# Minibinder variants against PTS system N,N'-diacetylchitobiose-specific EIIB component

Target sequence: MKKILLCCSAGMSTSMLVKKMQQAAESKGIECKIDALSVNAFEEAIQEYDVCLLGPQVRFQLEELRKTADEYGKNIAAISPQAYGMMKGDEVLQQALDLIN

Starting minibinder: SIRRLVRRYKKESGSGLTDEKLTELMKAILRLFRAIERGEEVEAEIVEVEGKTFVIDGETAREILEAAKDLDMPEELALFHAIYLVEYRNQ

The two are predicted to dock like this:
């Protein structure tokens, strides 16, 4: 089972995107766990996930968080701004899946 | 109140736009949302702020409203997604 972490500074809009991603995974028959956590929880949480995507408010931290993700062999990227703005959960889900080793 | 929405958007997005610029963008996007809800054909809203042009087309606004309805998302969150996309496209 694939485990996807979304990190943000405020959970409500990211939680809606998580719901869209879950709907897309169900539609495609993909078994995955998708969680939204505060970026402050990243270092404690990342080891338990296969990939991390960053929300818009925390995008500026990408390169700093990448150093930690690399220590655990995990990929990290900012959520596609186009997909985030359009709330395209299938595209964000695919972005995450493409980054899992 | 738009003033409260501007403050919330800046807190959630980290936008560097001034309150005045964000207010103008929010008003323009809301005009598109209202026209779409009334069944009107809309092509775009153009907002010029201090030498920068911000454009949001009616098709983009319609897609965001449709996604928001699918998620039972409050309109203010749909507005935040629209502004975020407009800022990104006009960087």
């Amino acid at each position: 089972m694939k485990k996807i972490l979304l990190c943000c500074s405020a959970g409500m809009s990211t939680s809606m995107l998580v719901k869209k991603m879950q709907q897309a995974a169900e539609s495609k028959g993909i078994e995955c766990k998708i969680d939204a956590l505060s970026v402050n929880a990243f270092e404690e949480a990342i080891q338990e996930y296969d990939v991390c995507l960053l929300g818009p408010q925390v995008r500026f931290q990408l390169e700093e968080l990448r150093k930690t993700a690399d220590e655990y062999g995990k990929n990290i990227a900012a959520i596609s701004p186009q997909a985030y703005g359009m709330m395209k959960g299938d595209e964000v889900l695919q972005q995450a899946l493409d980054l899992i080793n | 109140s738009i003033r409260r929405l501007v403050r919330r958007y800046k807190k959630e997005s980290g936008s560097g736009l001034t309150d005045e610029k964000l207010t103008e963008l929010m008003k323009a996007i809301l005009r598109l949302f209202r026209a779409i809800e009334r069944g009107e054909e809309v092509e775009a809203e153009i907002v010029e702020v201090e030498g920068k042009t911000f454009v949001i087309d009616g098709e983009t606004a319609r897609e965001i409203l449709e996604a928001a309805k699918d998620l039972d998302m409050p309109e203010e969150l749909a507005l935040f997604h629209a502004i975020y996309l407009v800022e990104y496209r006009n960087q």

All structures and outcomes here are computed predictions, and none has been tested in the lab.

## E12->T

All told, the E12->T variant is predicted to bind more strongly than the start, and it becomes the incumbent. In binder helix 1, glutamate only grazes target S9, A10 and Q57, whereas threonine hydrogen-bonds to Q57 through its backbone. Binder P74 also gains contact with target M12.

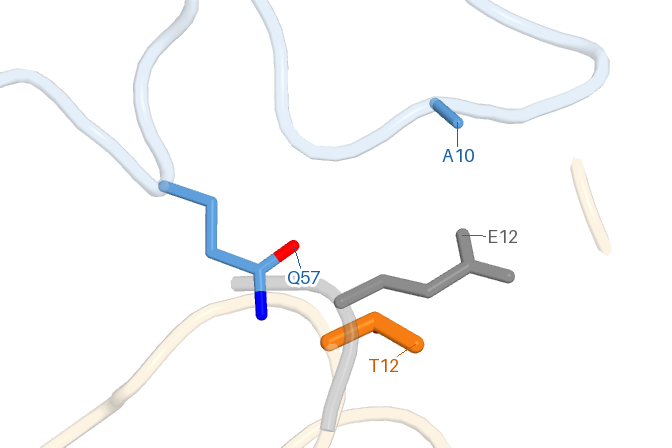
E12->T near target A10 and Q57, with the old side chain gray, the new one orange and target residues blue. Throughout, dashed lines are the polar contacts of just the one model drawn; the text goes by what most predictions agree on, which may be fewer bonds.

## Y88->L

The Y88->L variant's modelled affinity is lower than the incumbent's, so tyrosine stays. This helix 4 ring rests against target P81. Leucine touches both P81 and Q82, and some packing appears elsewhere, but binder P74 leaves target M12 and binder H81 loses a hydrogen bond to target S13. Those losses may outweigh the gains.

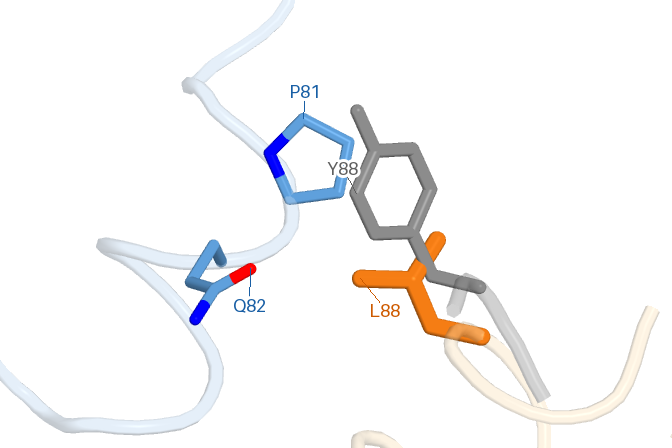
Y88->L beside target P81 and Q82.

## L85->E/R89->K

The L85->E/R89->K mutations severely compromise predicted affinity and are dropped. In helix 4, L85 lies against target Q82, G85 and M86, while R89 hydrogen-bonds to target Q82. The variant has no reliable binding arrangement. Burying a charge in leucine's place could be costly, though the two changes cannot be separated.

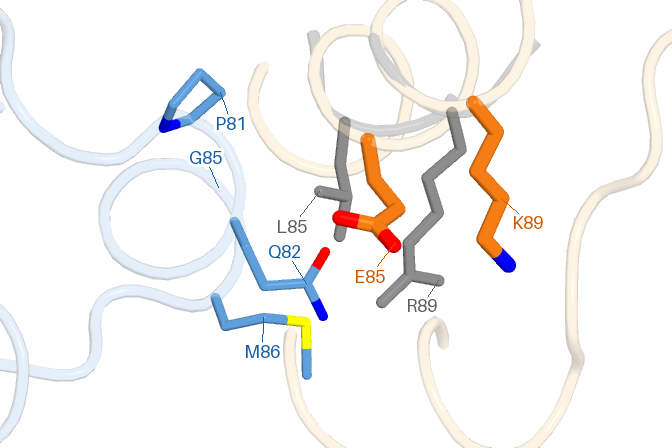
L85->E/R89->K laid onto the incumbent's pose, with target P81, Q82, G85 and M86.

## H81->L/Y84->E

Computed against the incumbent, H81->L/Y84->E is strongly negative for binding. In helix 4, H81 hydrogen-bonds to target S13 and the backbone of target Y84. Binder Y84 contacts target P56, P81 and Y84 and hydrogen-bonds to target R59. Removing histidine's polar groups and tyrosine's ring together plausibly explains why the variant cannot be placed with confidence.

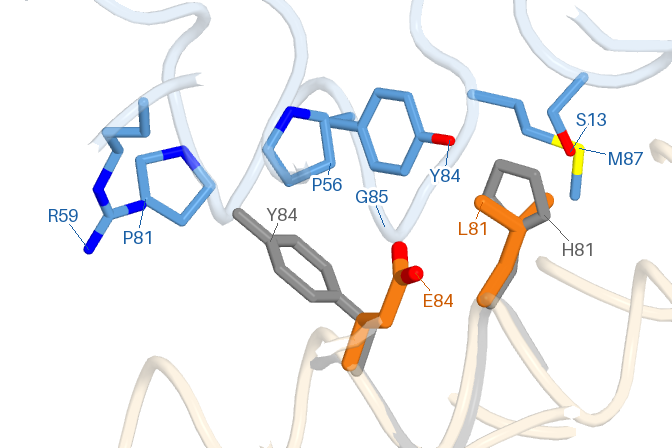
H81->L/Y84->E laid onto the incumbent's pose, with target S13, P56, R59, P81 and Y84.

## M73->P/L77->D

Next to the incumbent, the M73->P/L77->D variant is expected to bind worse. Binder loop residue M73 touches target M16 and M87, and L77 in helix 4 touches target M12. The variant's placement is uncertain. Aspartate may suit these greasy methionines poorly, or proline may distort the loop.

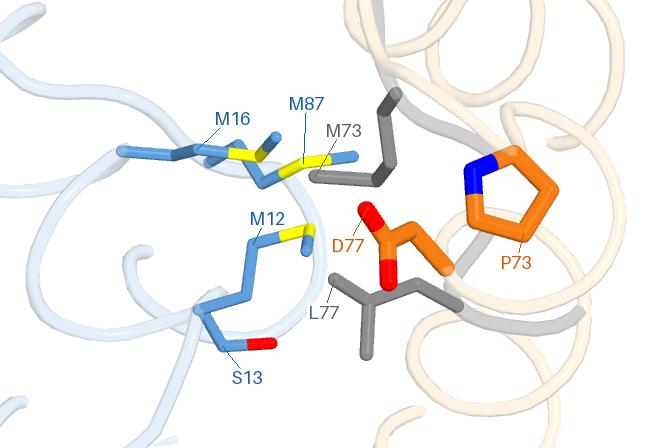
M73->P/L77->D laid onto the incumbent's pose, with target M12, S13, M16 and M87.

## Y84->W

All told, the Y84->W variant binds far more weakly in the model, with no dependable pose. Tryptophan remains aromatic, but it may be too bulky for tyrosine's seat against target P56, P81 and Y84. It also lacks a hydroxyl to offer target R59.

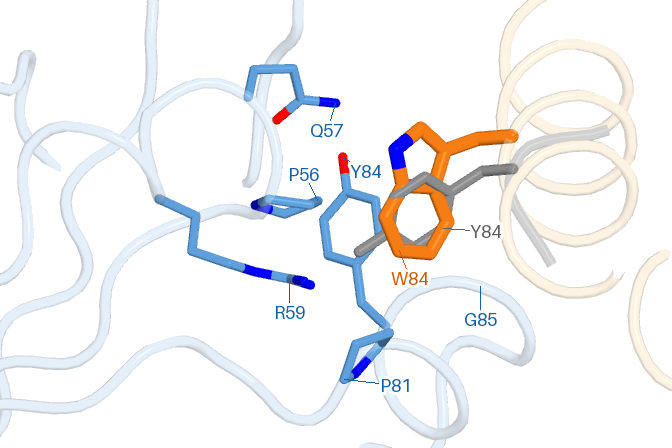
Binder Y84->W among target P56, R59, P81 and Y84.

## T12->E/E63->K

The T12->E/E63->K variant's predicted affinity is far below the incumbent's. It replaces both the threonine bonded to target Q57 and a helix 3 glutamate that touches target M86 and forms a salt bridge with target K88. No convincing pose emerges. Lysine might repel K88, but undoing the earlier gain at position 12 may also contribute.

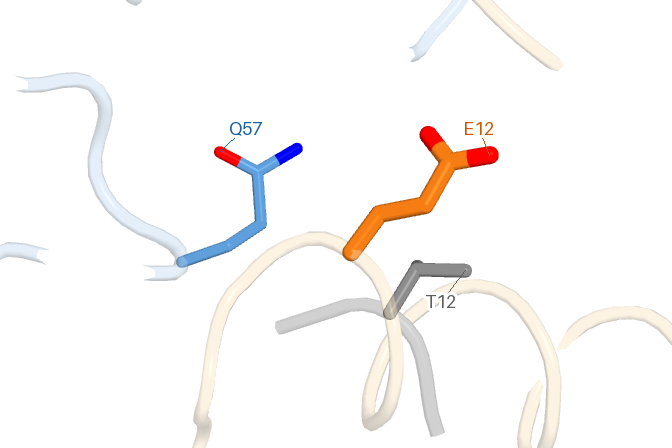
T12->E near target Q57.

## E63->Q

The E63->Q mutation leaves predicted affinity about the same, and the incumbent stays. Glutamine keeps the contact with target M86 but, being neutral, loses the salt bridge to target K88. That charge pair therefore seems dispensable.

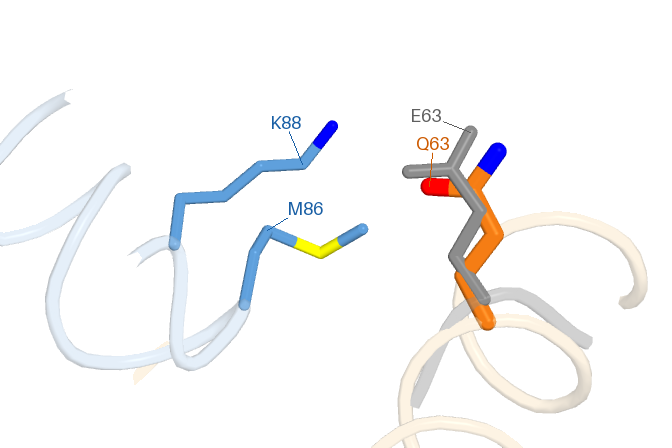
E63->Q beside target M86 and K88.

## M73->H

Computed against the incumbent, M73->H is positive for binding and is carried forward alongside T12. Methionine leans on target M16 and M87, yet histidine makes no lasting target contact.

Instead, the binder shifts. Its Y9, T12 and A67 now meet target M12, G11 and M16, respectively. Binder T12 gives up its bond to target Q57, and binder E63 and I64 leave target M86. The benefit may come from this repositioning, although the contacts alone do not explain it.

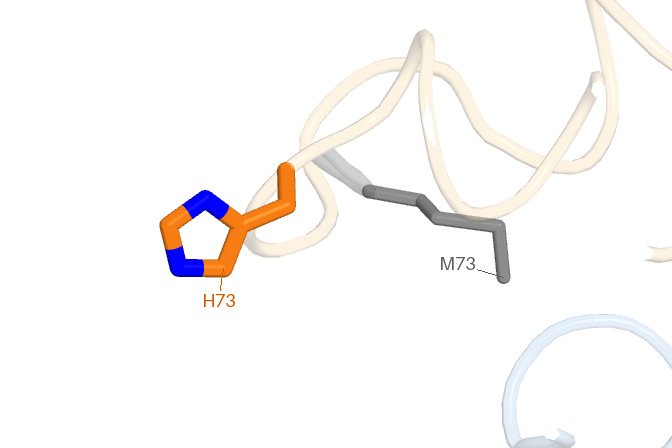
M73->H, with the old binder laid onto the new pose and no target residue close enough to draw.

## E63->W

Next to the new incumbent, the E63->W variant is predicted to bind about equally well, and it is not kept. Glutamate now just brushes target M87, while tryptophan settles against M86 and M87. However, binder H81 loses its hydrogen bond to the backbone of target Y84, perhaps cancelling the added packing.

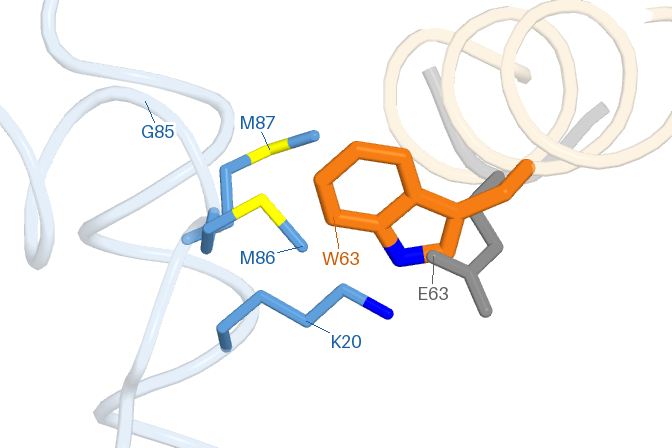
E63->W with target K20, G85, M86 and M87.

## E63->F/L77->D

All told, the E63->F/L77->D variant is expected to bind far more weakly. Phenylalanine reaches target M86 and M87, much as tryptophan does. Binder L77 skims target S13 and M16, and aspartate skims only M16. Binder T12 gains a backbone hydrogen bond to target S9, but binder A67 and K69 lose theirs to target K19. Both variants containing L77->D fare poorly, which casts suspicion on that charge without isolating it.

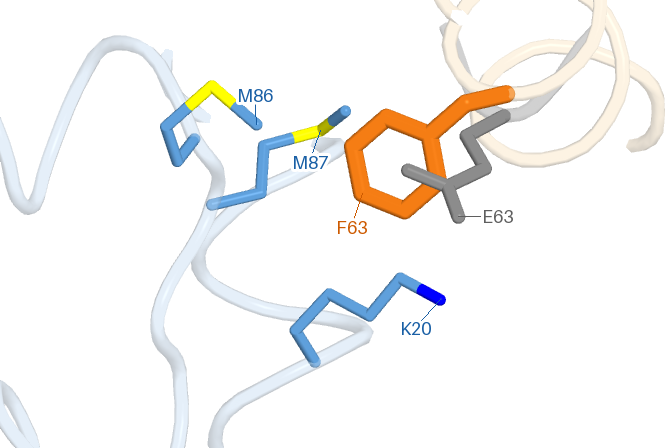
E63->F with target K20, M86 and M87.

## T12->E/L71->F

The T12->E/L71->F variant's computed affinity is higher than the incumbent's, and both mutations are carried forward. In the binder loop, L71 touches target S15 and M16, whereas phenylalanine spans M16, K19 and K20. An aromatic face plausibly suits methionine and the hydrocarbon stems of lysines. Position 12 trades packing against target G11 for glancing contacts.

The pose shifts again. Binder T60 and E63 meet target M86, and the salt bridge to target K88 returns. Binder Y9 leaves target M12, and binder A67 loses its contacts with target M16 and K19. Neither mutation can take sole credit.

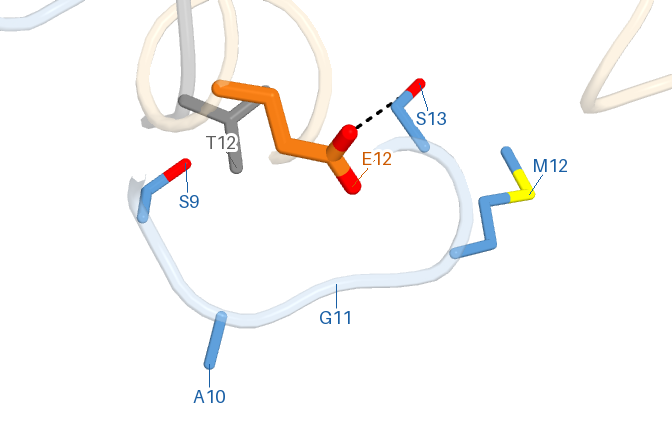
T12->E near target S9 through S13, with the old binder laid onto the new pose.

## A68->R

The A68->R mutation sharply reduces predicted affinity and leaves no trustworthy pose. This helix 3 alanine sits against target M87, where a long, charged arginine probably has too little room.

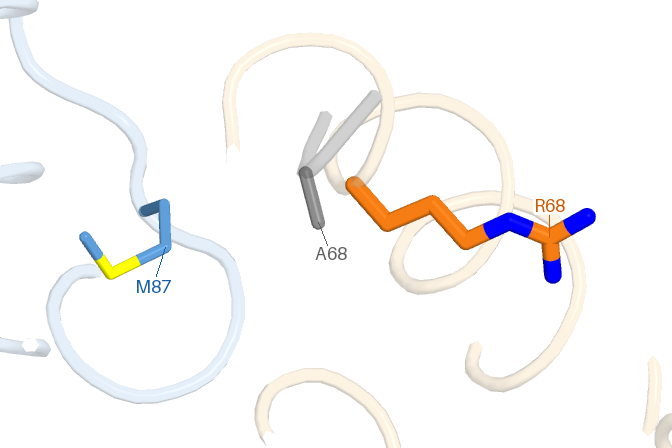
A68->R beside target M87.

## E12->Y

Computed against the incumbent, E12->Y is strongly negative for binding. Like glutamate, tyrosine only grazes the target around S9, M12 and Q57. The losses lie elsewhere: binder E63's salt bridge to target K88, and the packing of binder A68 and F71 against target M87 and K20, respectively. A bulky ring here may disturb how the whole binder sits.

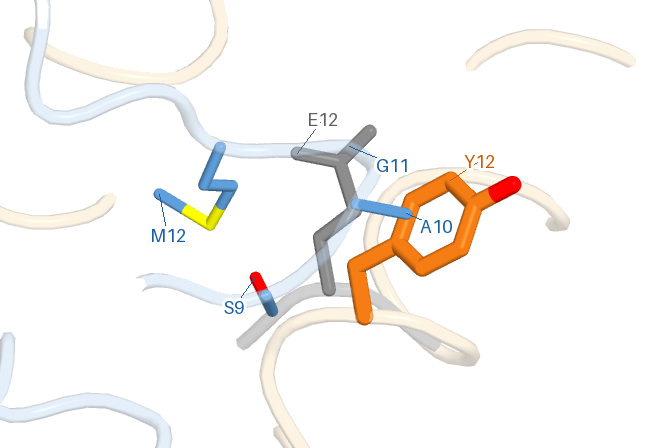
E12->Y near target S9 through M12, with the old binder laid onto the new pose.

## F71->Y

Next to the incumbent, the F71->Y variant binds about equally well in the model, so phenylalanine stays. Both rings cover target M16, K19 and K20. The extra hydroxyl, and a new contact between binder L77 and target S13, appear to matter little.

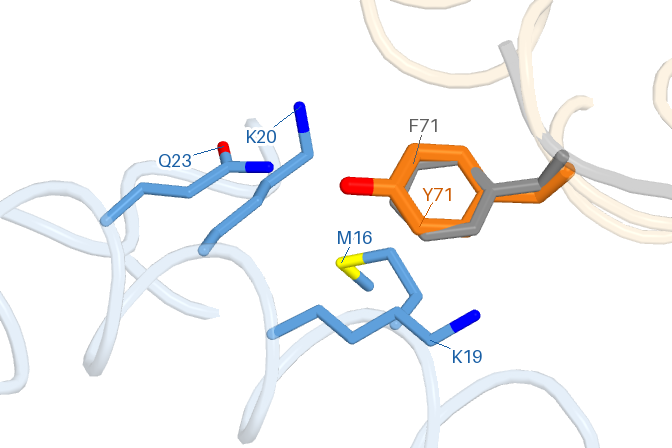
F71->Y with target M16, K19, K20 and Q23.

## H73->S

All told, the H73->S variant is predicted to bind far more weakly, and its pose is unresolved. Histidine has no persistent target contact to lose, so direct interactions cannot explain this. It may support a loop shape that serine does not.

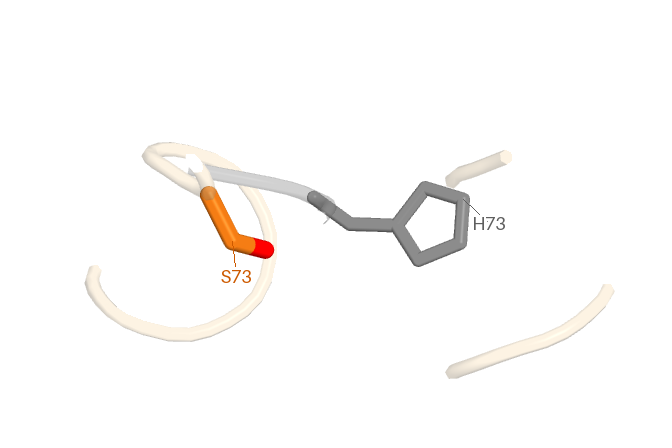
H73->S, with no target residue close enough to draw.

## E12->R/L85->K

The E12->R/L85->K variant's expected affinity is far lower than the incumbent's, and it cannot be positioned reliably. Arginine replaces a lightly engaged glutamate, while lysine replaces the leucine nestled against target Q82, G85 and M86. A charge at binder position 85 is again a plausible culprit, but again it is not tested alone.

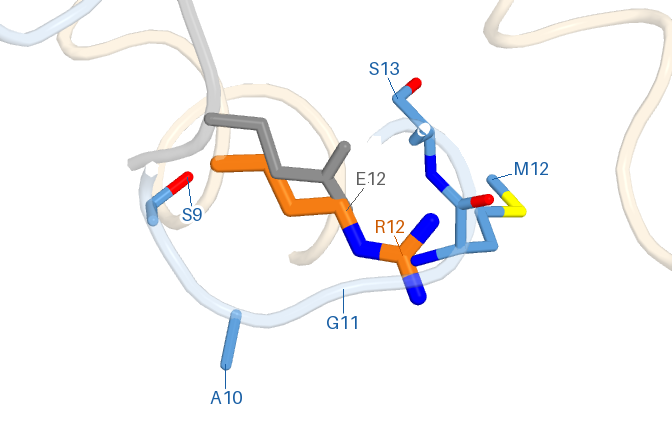
E12->R laid onto the incumbent's pose, near target S9 through S13.

## The final design

The best design is the one produced by T12->E/L71->F: SIRRLVRRYKKESGSGLTDEKLTELMKAILRLFRAIERGEEVEAEIVEVEGKTFVIDGETAREILEAAKDFDHPEELALFHAIYLVEYRNQ

With position 12 back to glutamate, it differs from the start only by L71->F/M73->H, yet its predicted binding is far better and its modelled interface is confident.

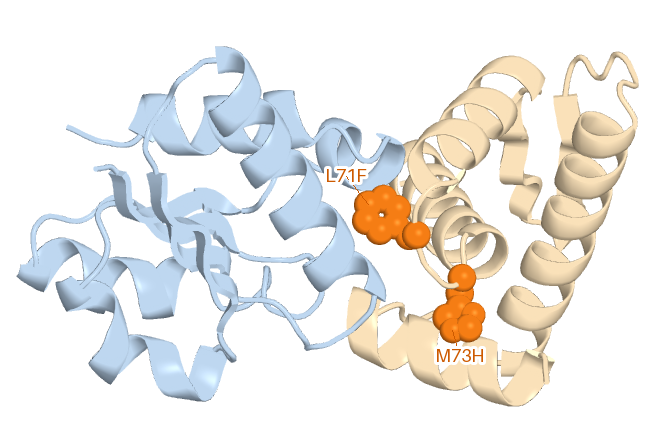
The final complex, with the target pale blue, the binder pale orange and side chains that differ from the start as orange spheres.

## What this target wants

The predictions favor nonpolar cover for the target's methionines M12, M16, M86 and M87, supplied largely by binder I64, A67, A68, L77, F80 and L85. Along binder helix 4, they favor keeping hydrogen-bonding H81 and the tyrosines at 84 and 88, which meet the target's prolines. In the loop, histidine does best at 73, apparently indirectly, and either phenylalanine or tyrosine at 71 covers target M16, K19 and K20.

Binder position 63 tolerates glutamate, glutamine or tryptophan, and position 12 takes threonine or glutamate depending on context. The predictions argue against tyrosine at 12, arginine at 68, serine at 73, tryptophan at 84 and leucine at 88. Charges at 77 and 85 also look unfavorable, though that evidence comes only from paired mutations.